# Mutating a minibinder against a bacterial DUF91 domain-containing protein

A lone tryptophan marks the binding site on the target, a bacterial DUF91 domain-containing protein. It sits on a helix beside a set of largely hydrophobic strands, which an 81-residue minibinder engages through an N-terminal loop, a helix and two strands.

Target sequence: MFIPIELKAVEADEKNIIQVQRYVDWIEQYYIPNRQSDIQPVLIAKKITDKQSSAYQRLTDGFNRFNQTNQHRCRSLEFIEFSISNGDLLFEAINY

Starting binder sequence: SKNILSLPKPLKKLIPVVGLFLEKLIEIADSRDEELSDEEVREIFEELVEKAKEKLKGYSIKLLDVSKDEFALVVPPEKNQ

Every structure and effect described here is computed by structure prediction, and none is measured. Each candidate is built from and compared with the reference, the best design up to that point. Mutations are always in the binder, and target residues are identified as such.

## Asn3→His/Pro10→His

Asn3→His/Pro10→His ranks lower than the starting design. His3, in the N-terminal loop, gains backbone hydrogen bonds to target Leu89 and Phe91, while His10, in the first helix, touches target Met1 as proline did. The binder shifts, however, and Leu7 leaves target Glu78 and Leu22 leaves target Leu89. These losses may outweigh the new bonds.

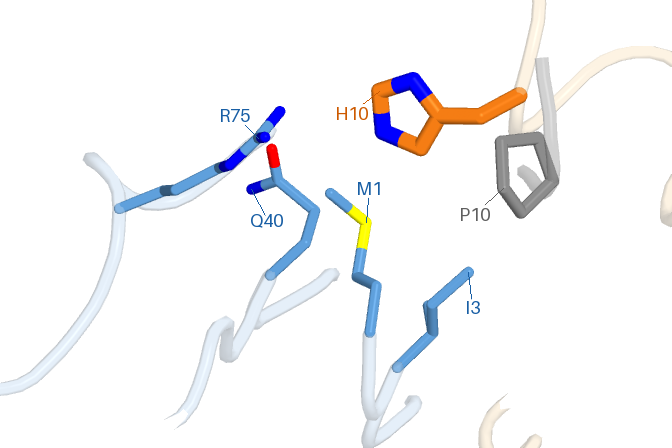
Pro10→His near target Met1 and Ile3, with the old side chain gray, the new one orange and target residues blue. These views use one predicted model apiece and draw its polar contacts as dashes; the text counts only contacts that most of the models share.

## Asp69→Ala/Leu73→Met

The candidate Asp69→Ala/Leu73→Met underperforms in silico. Loop residue 69 loses its backbone hydrogen bond to target Ala9. In the second strand, Met73 still lies against target Ile5 but no longer pairs with its backbone. Weaker strand pairing is a plausible cause, although neither mutation is isolated.

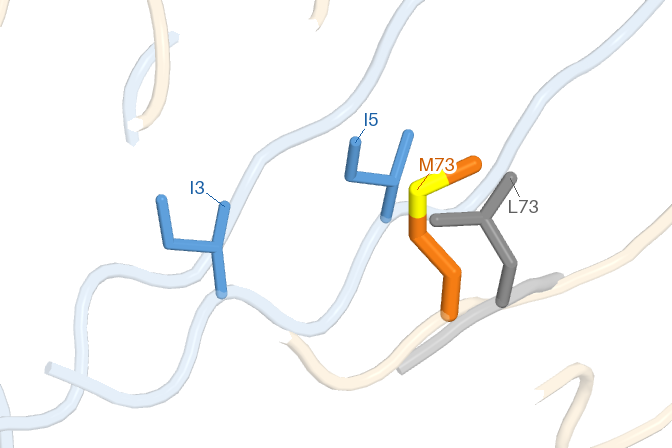
Leu73→Met beside target Ile3 and Ile5.

## Leu11→Val/Leu14→Glu

With Leu11→Val/Leu14→Glu, predicted binding is sharply reduced. Leu11, in the first helix, spans target Ile3, Val42 and Glu78, whereas the shorter valine reaches only Val42 and Ile80. Glu14 only grazes target Ile3, much as leucine did, but brings a charge near a hydrophobic surface. Both changes could be costly.

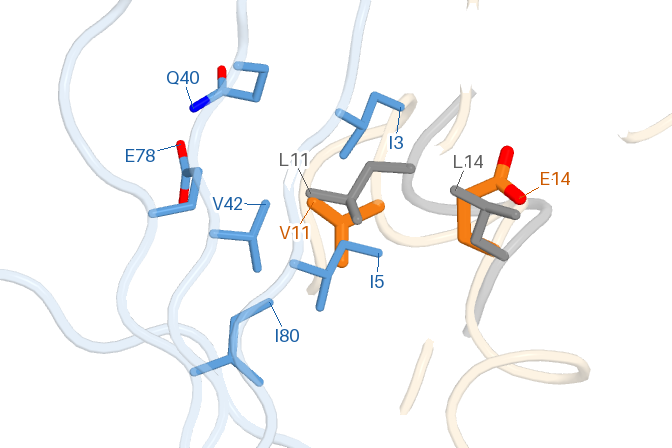
Leu11→Val/Leu14→Glu with target Ile3, Ile5, Val42, Glu78 and Ile80.

## Ile26→Leu/Pro77→Ile

Ile26→Leu/Pro77→Ile ranks about level with the reference and is not retained. In the first helix, Leu26 preserves the contact with target Phe82. In the C-terminal loop, Ile77 supplies the amide hydrogen that proline lacks, bonds to the backbone of target Met1 and exchanges target Phe2 for Ile3, without evident net benefit.

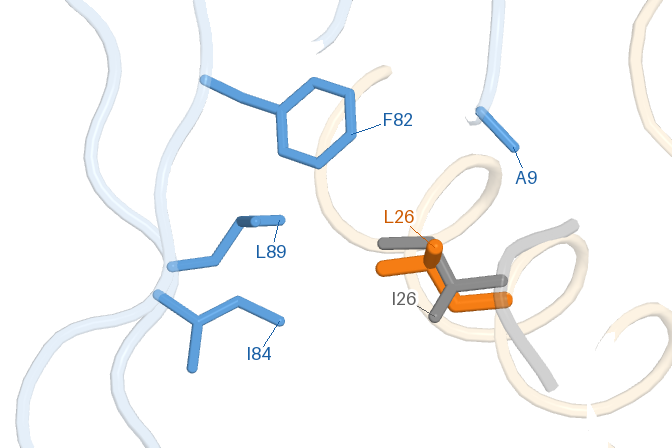
Ile26→Leu near target Phe82, Ile84 and Leu89.

## Asp65→Leu/Val75→Glu

Asp65→Leu/Val75→Glu ranks far lower. Leucine in the first strand still touches target Tyr23 but cannot reproduce the aspartate's hydrogen bond to it, or the salt bridge with target Arg22. Glu75 loses the backbone bond to target Ile3, which suggests that the end of the paired second strand loosens.

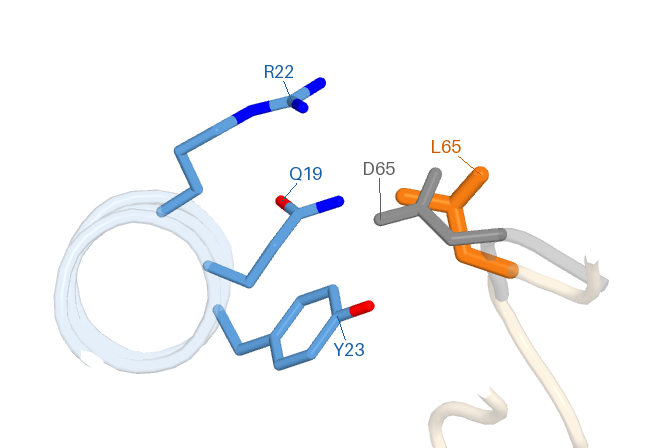
Asp65→Leu facing target Arg22 and Tyr23.

## Asn3→His/Leu73→Phe

Asn3→His/Leu73→Phe outperforms the reference in silico and replaces it. His3 has no stable target contact here, and neither did asparagine. Phe73 keeps the backbone bond and side-chain contact with target Ile5, and its ring may cover this hydrophobic strand more fully, though its contribution is not isolated. The gain comes despite Asp69 losing its bond to target Ala9.

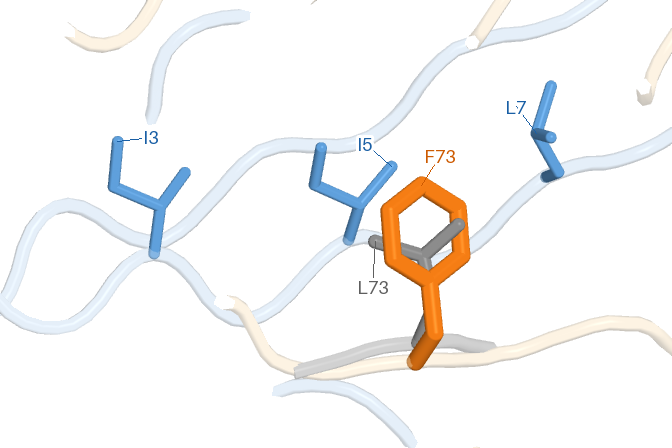
Leu73→Phe alongside target Ile3, Ile5 and Leu7.

## Phe73→Ile/Val74→Leu

Predicted binding is reduced by Phe73→Ile/Val74→Leu. Ile73 retains both interactions with target Ile5, and its strand neighbour Leu74 adds target Phe2 to the contacts with Pro4 and Ile27. Nearby, Leu14 loses target Ile3 and Pro10 loses target Met1. Removing the ring may leave helix and strand less well seated.

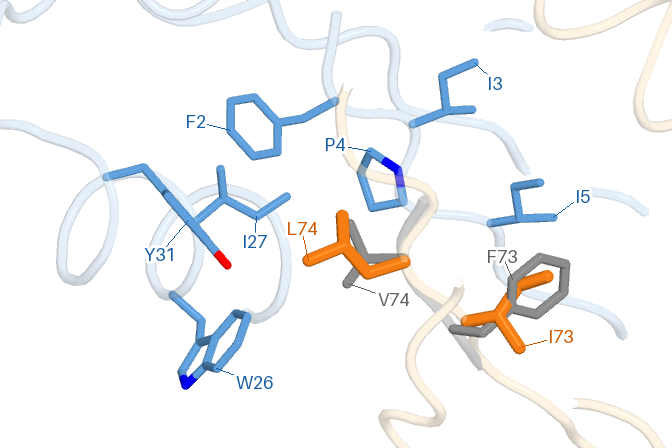
Phe73→Ile/Val74→Leu with target Phe2, Pro4, Ile5 and Ile27.

## Pro10→Asn/Phe71→Ser

Pro10→Asn/Phe71→Ser underperforms by a wide margin in silico. Asn10 still touches target Met1. Ser71, in the second strand, keeps the backbone bond to target Leu7 but loses the ring's packing against it. A small hydroxyl probably covers leucine poorly, although removing the proline may also matter.

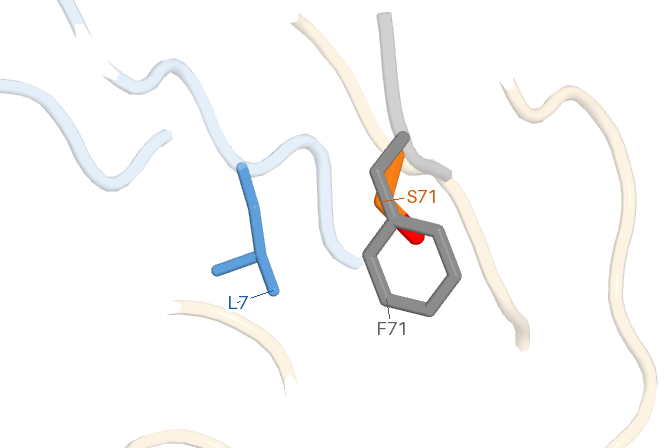
Phe71→Ser opposite target Leu7.

## Glu23→Arg/Glu70→Thr

With Glu23→Arg/Glu70→Thr, predicted binding is improved, and this candidate becomes the reference. Arg23, in the first helix, stays against target Leu89 and adds a hydrogen bond to the backbone of target Gly87. In the second strand, Thr70 removes a negative charge beside target Glu6 and hydrogen-bonds to target Lys8 instead of Tyr23. Asp69 also regains its bond to target Ala9. Relief of repulsion and the new bonds may all contribute.

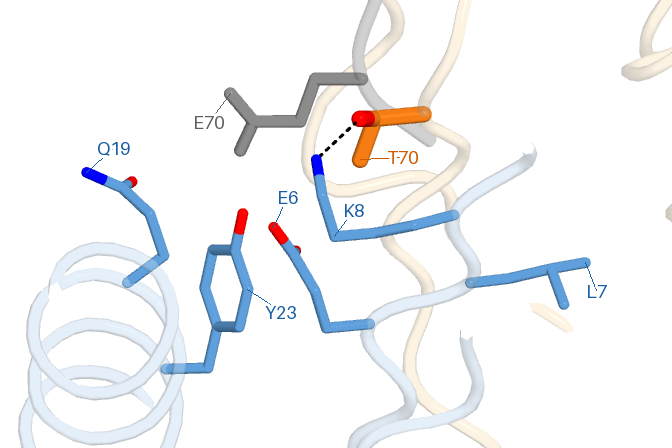
Glu70→Thr among target Glu6, Lys8 and Tyr23.

## Leu5→Lys/Val74→Leu

Leu5→Lys/Val74→Leu leaves predicted binding essentially unchanged, so the reference stands. Loop position 5 has no lasting target contact with either residue. Leu74 extends to target Phe2 and Tyr31 without apparent reward. Its tolerance here points to Phe73→Ile as the likelier cause of the earlier decline.

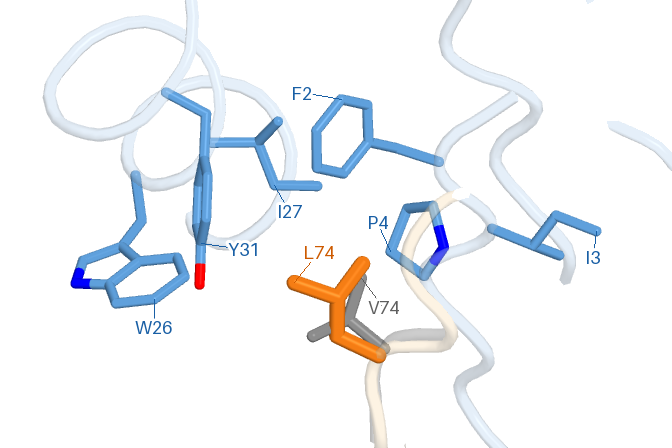
Val74→Leu near target Phe2, Pro4, Ile27 and Tyr31.

## Lys2→Asp/Ala72→Phe

The candidate Lys2→Asp/Ala72→Phe ranks much lower. Reversing the charge at loop position 2 abolishes the salt bridge with target Glu78 and the backbone bond to target Ala93, and Ser1 leaves target Glu92. In the second strand, Phe72 reaches beyond target Tyr23 to Pro4, Trp26 and Ile27. The ring either crowds this site or fails to compensate for the loop's losses.

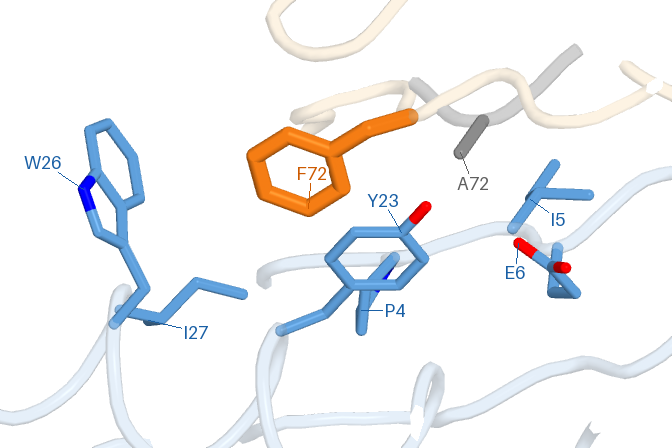
Ala72→Phe among target Pro4, Tyr23, Trp26 and Ile27.

## Ser6→Asn/Phe71→Leu

Ser6→Asn/Phe71→Leu performs much like the reference in silico and is set aside. Loop position 6 remains without a persistent target contact. Leu71 keeps both the backbone bond and the packing with target Leu7. Together with the serine result, this suggests that position 71 needs hydrophobic bulk but not necessarily a ring.

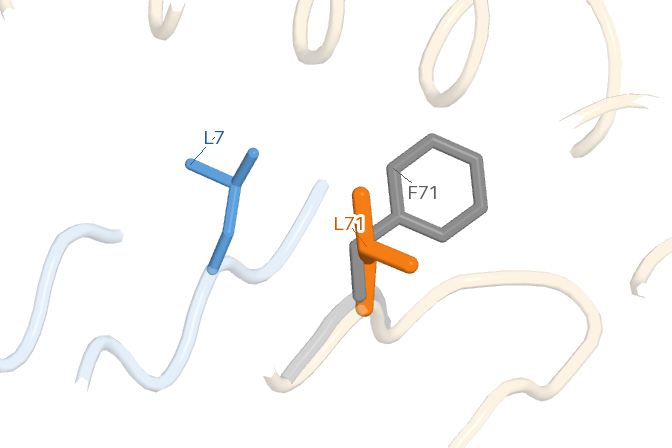
Phe71→Leu against target Leu7.

## Ser1→Gly/Leu7→Ile

Ser1→Gly/Leu7→Ile ranks lower. Glycine lacks the serine's hydrogen bond to target Glu92, and Ile7 moves from target Glu78 to Ile80, Phe91 and Glu92. The loop rearranges, with His3 and Leu5 bonding to the backbone of target Phe91 while Lys2 releases target Glu78 and Ala93. The original arrangement appears preferable.

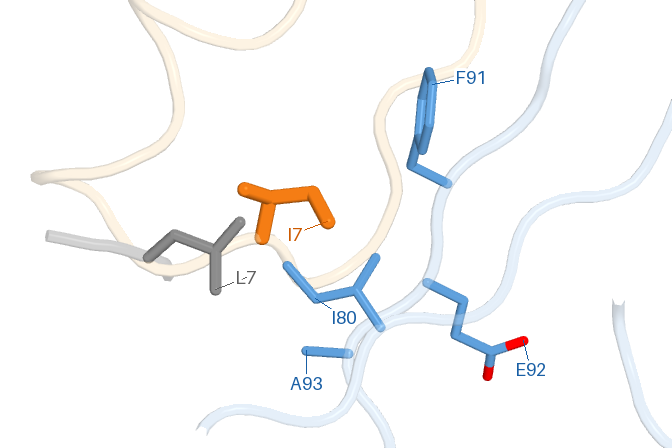
Leu7→Ile near target Ile80, Phe91 and Glu92, with the old binder superposed on the new pose.

## Lys2→Phe/Leu11→Phe

For Lys2→Phe/Leu11→Phe, predicted binding is reduced. The binder's Phe2 rests on target Phe91, giving up the salt bridge with target Glu78 and the bond to target Ala93. Phe11 gains target Ile5, Ile44 and Ile80 but leaves Glu78. The extra hydrophobic contact apparently does not replace the loop's polar anchors.

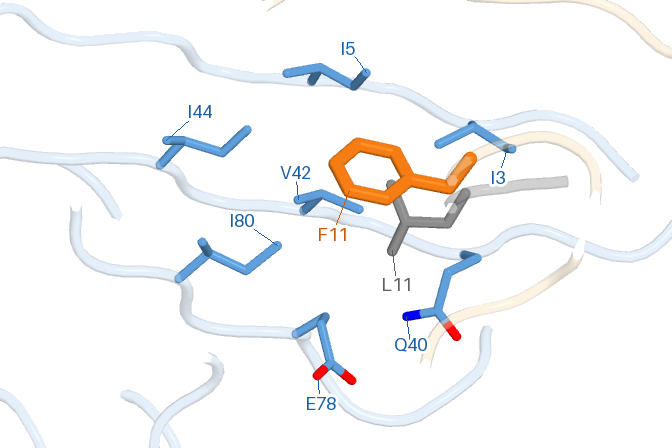
Leu11→Phe among target Ile3, Ile5, Val42, Ile44 and Ile80.

## Leu11→Ile/Ile26→Tyr

Leu11→Ile/Ile26→Tyr underperforms markedly in silico. Like valine and phenylalanine, Ile11 loses target Glu78, hinting that leucine's shape fits best. Tyr26 keeps target Phe82 and hydrogen-bonds to the backbone of target Ala9, but its bulk may displace Leu25, which loses target Leu7 and Lys8.

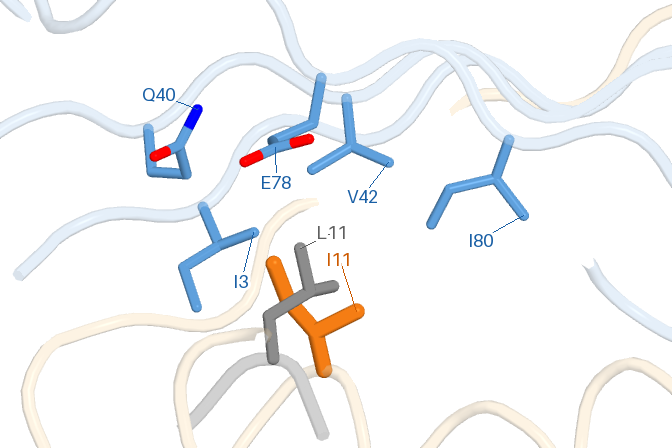
Leu11→Ile near target Ile3, Val42 and Glu78.

## Leu14→Tyr/Leu25→Met

Predicted binding is greatly reduced with Leu14→Tyr/Leu25→Met. Both positions lie in the first helix. Tyr14 loses the contact leucine makes with target Ile3 in the reference, while Met25 still covers target Leu7, Lys8 and Ala9. Ser1 and Lys2 also lose their glutamate partners, so a poor fit in the helix may spread to the loop.

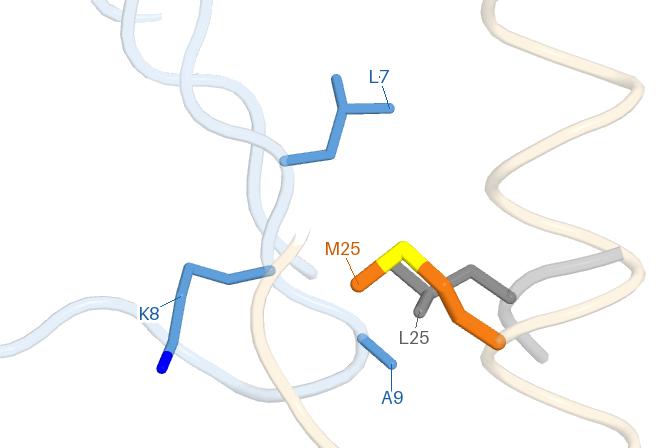
Leu25→Met over target Leu7, Lys8 and Ala9.

## Leu25→Phe/Leu64→Phe

Leu25→Phe/Leu64→Phe ranks far below the reference. Phe25 keeps target Leu7, Lys8 and Ala9, and Phe64, in the first strand, keeps target Tyr23 and Trp26. The contacts do not explain the decline, though the rigid rings might fit less well than leucines.

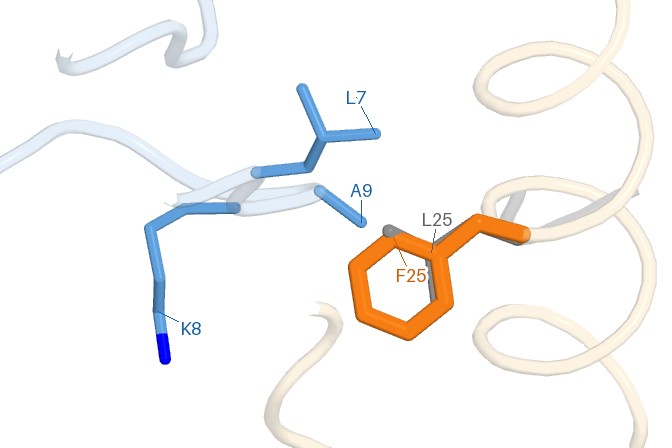
Leu25→Phe beside target Leu7, Lys8 and Ala9.

## Ile4→Val/Thr70→Ser

Ile4→Val/Thr70→Ser underperforms in silico. Each mutation shortens a side chain by one carbon. Val4 keeps target Phe91 but loses Glu92, and its loop neighbours Ser1 and Lys2 release their glutamate partners. Ser70 touches target Lys8 without the hydrogen bond and no longer reaches target Glu6. Either trimming could account for the loss.

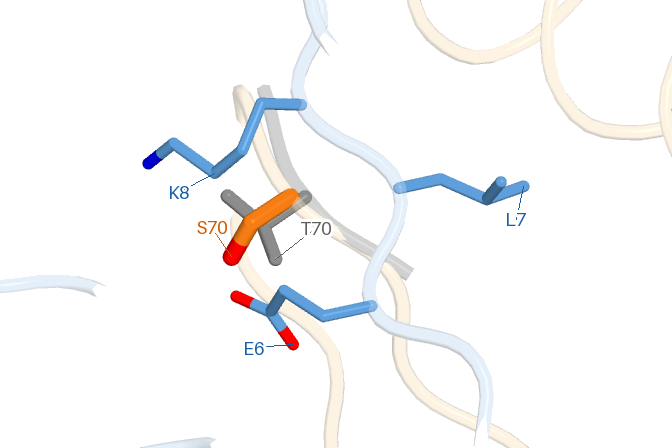
Thr70→Ser near target Glu6 and Lys8.

## The resulting design

The best design carries Asn3→His/Glu23→Arg/Glu70→Thr/Leu73→Phe. It ranks far higher than the starting binder, and its interface is predicted with confidence.

Final binder sequence: SKHILSLPKPLKKLIPVVGLFLRKLIEIADSRDEELSDEEVREIFEELVEKAKEKLKGYSIKLLDVSKDTFAFVVPPEKNQ

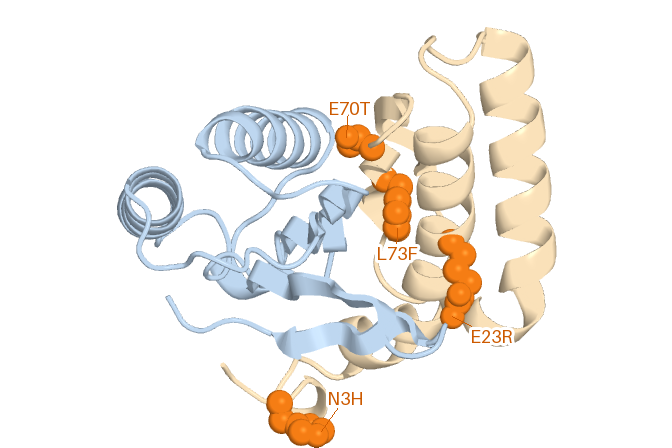
The final complex, with the target pale blue, the binder pale orange and the side chains that differ from the start as orange spheres.

## What the predictions favor

Because mutations come in pairs, preferences at single positions remain inferences. The predictions favor a binder strand whose residues 71, 73 and 75 pair with the backbone of target Leu7, Ile5 and Ile3. Its preferred side chains are phenylalanine or leucine at 71, phenylalanine at 73, alanine at 72, and valine or leucine at 74. Neutral threonine suits position 70, between target Glu6 and Lys8.

Along the helix, the models favor leucine at 11, 14 and 25, isoleucine or leucine at 26, and arginine at 23 to reach the backbone of target Gly87. Ile15, Val18 and Leu22 cover target Phe91 throughout most of the series but are not varied. On the other face, Leu64 meets target Tyr23 and Trp26. In the N-terminal loop, Ser1 and Lys2 supply polar partners for target Glu92 and Glu78, flanked by Ile4 and Leu7.

The predictions disfavor acidic residues near the target's glutamates or hydrophobic strands, a small polar residue at 71, and changes that dislodge the N-terminal loop. Candidates with new aromatic rings at 11, 14, 25, 26, 64 or 72 all rank lower, so preserving fit appears to matter more than adding contact.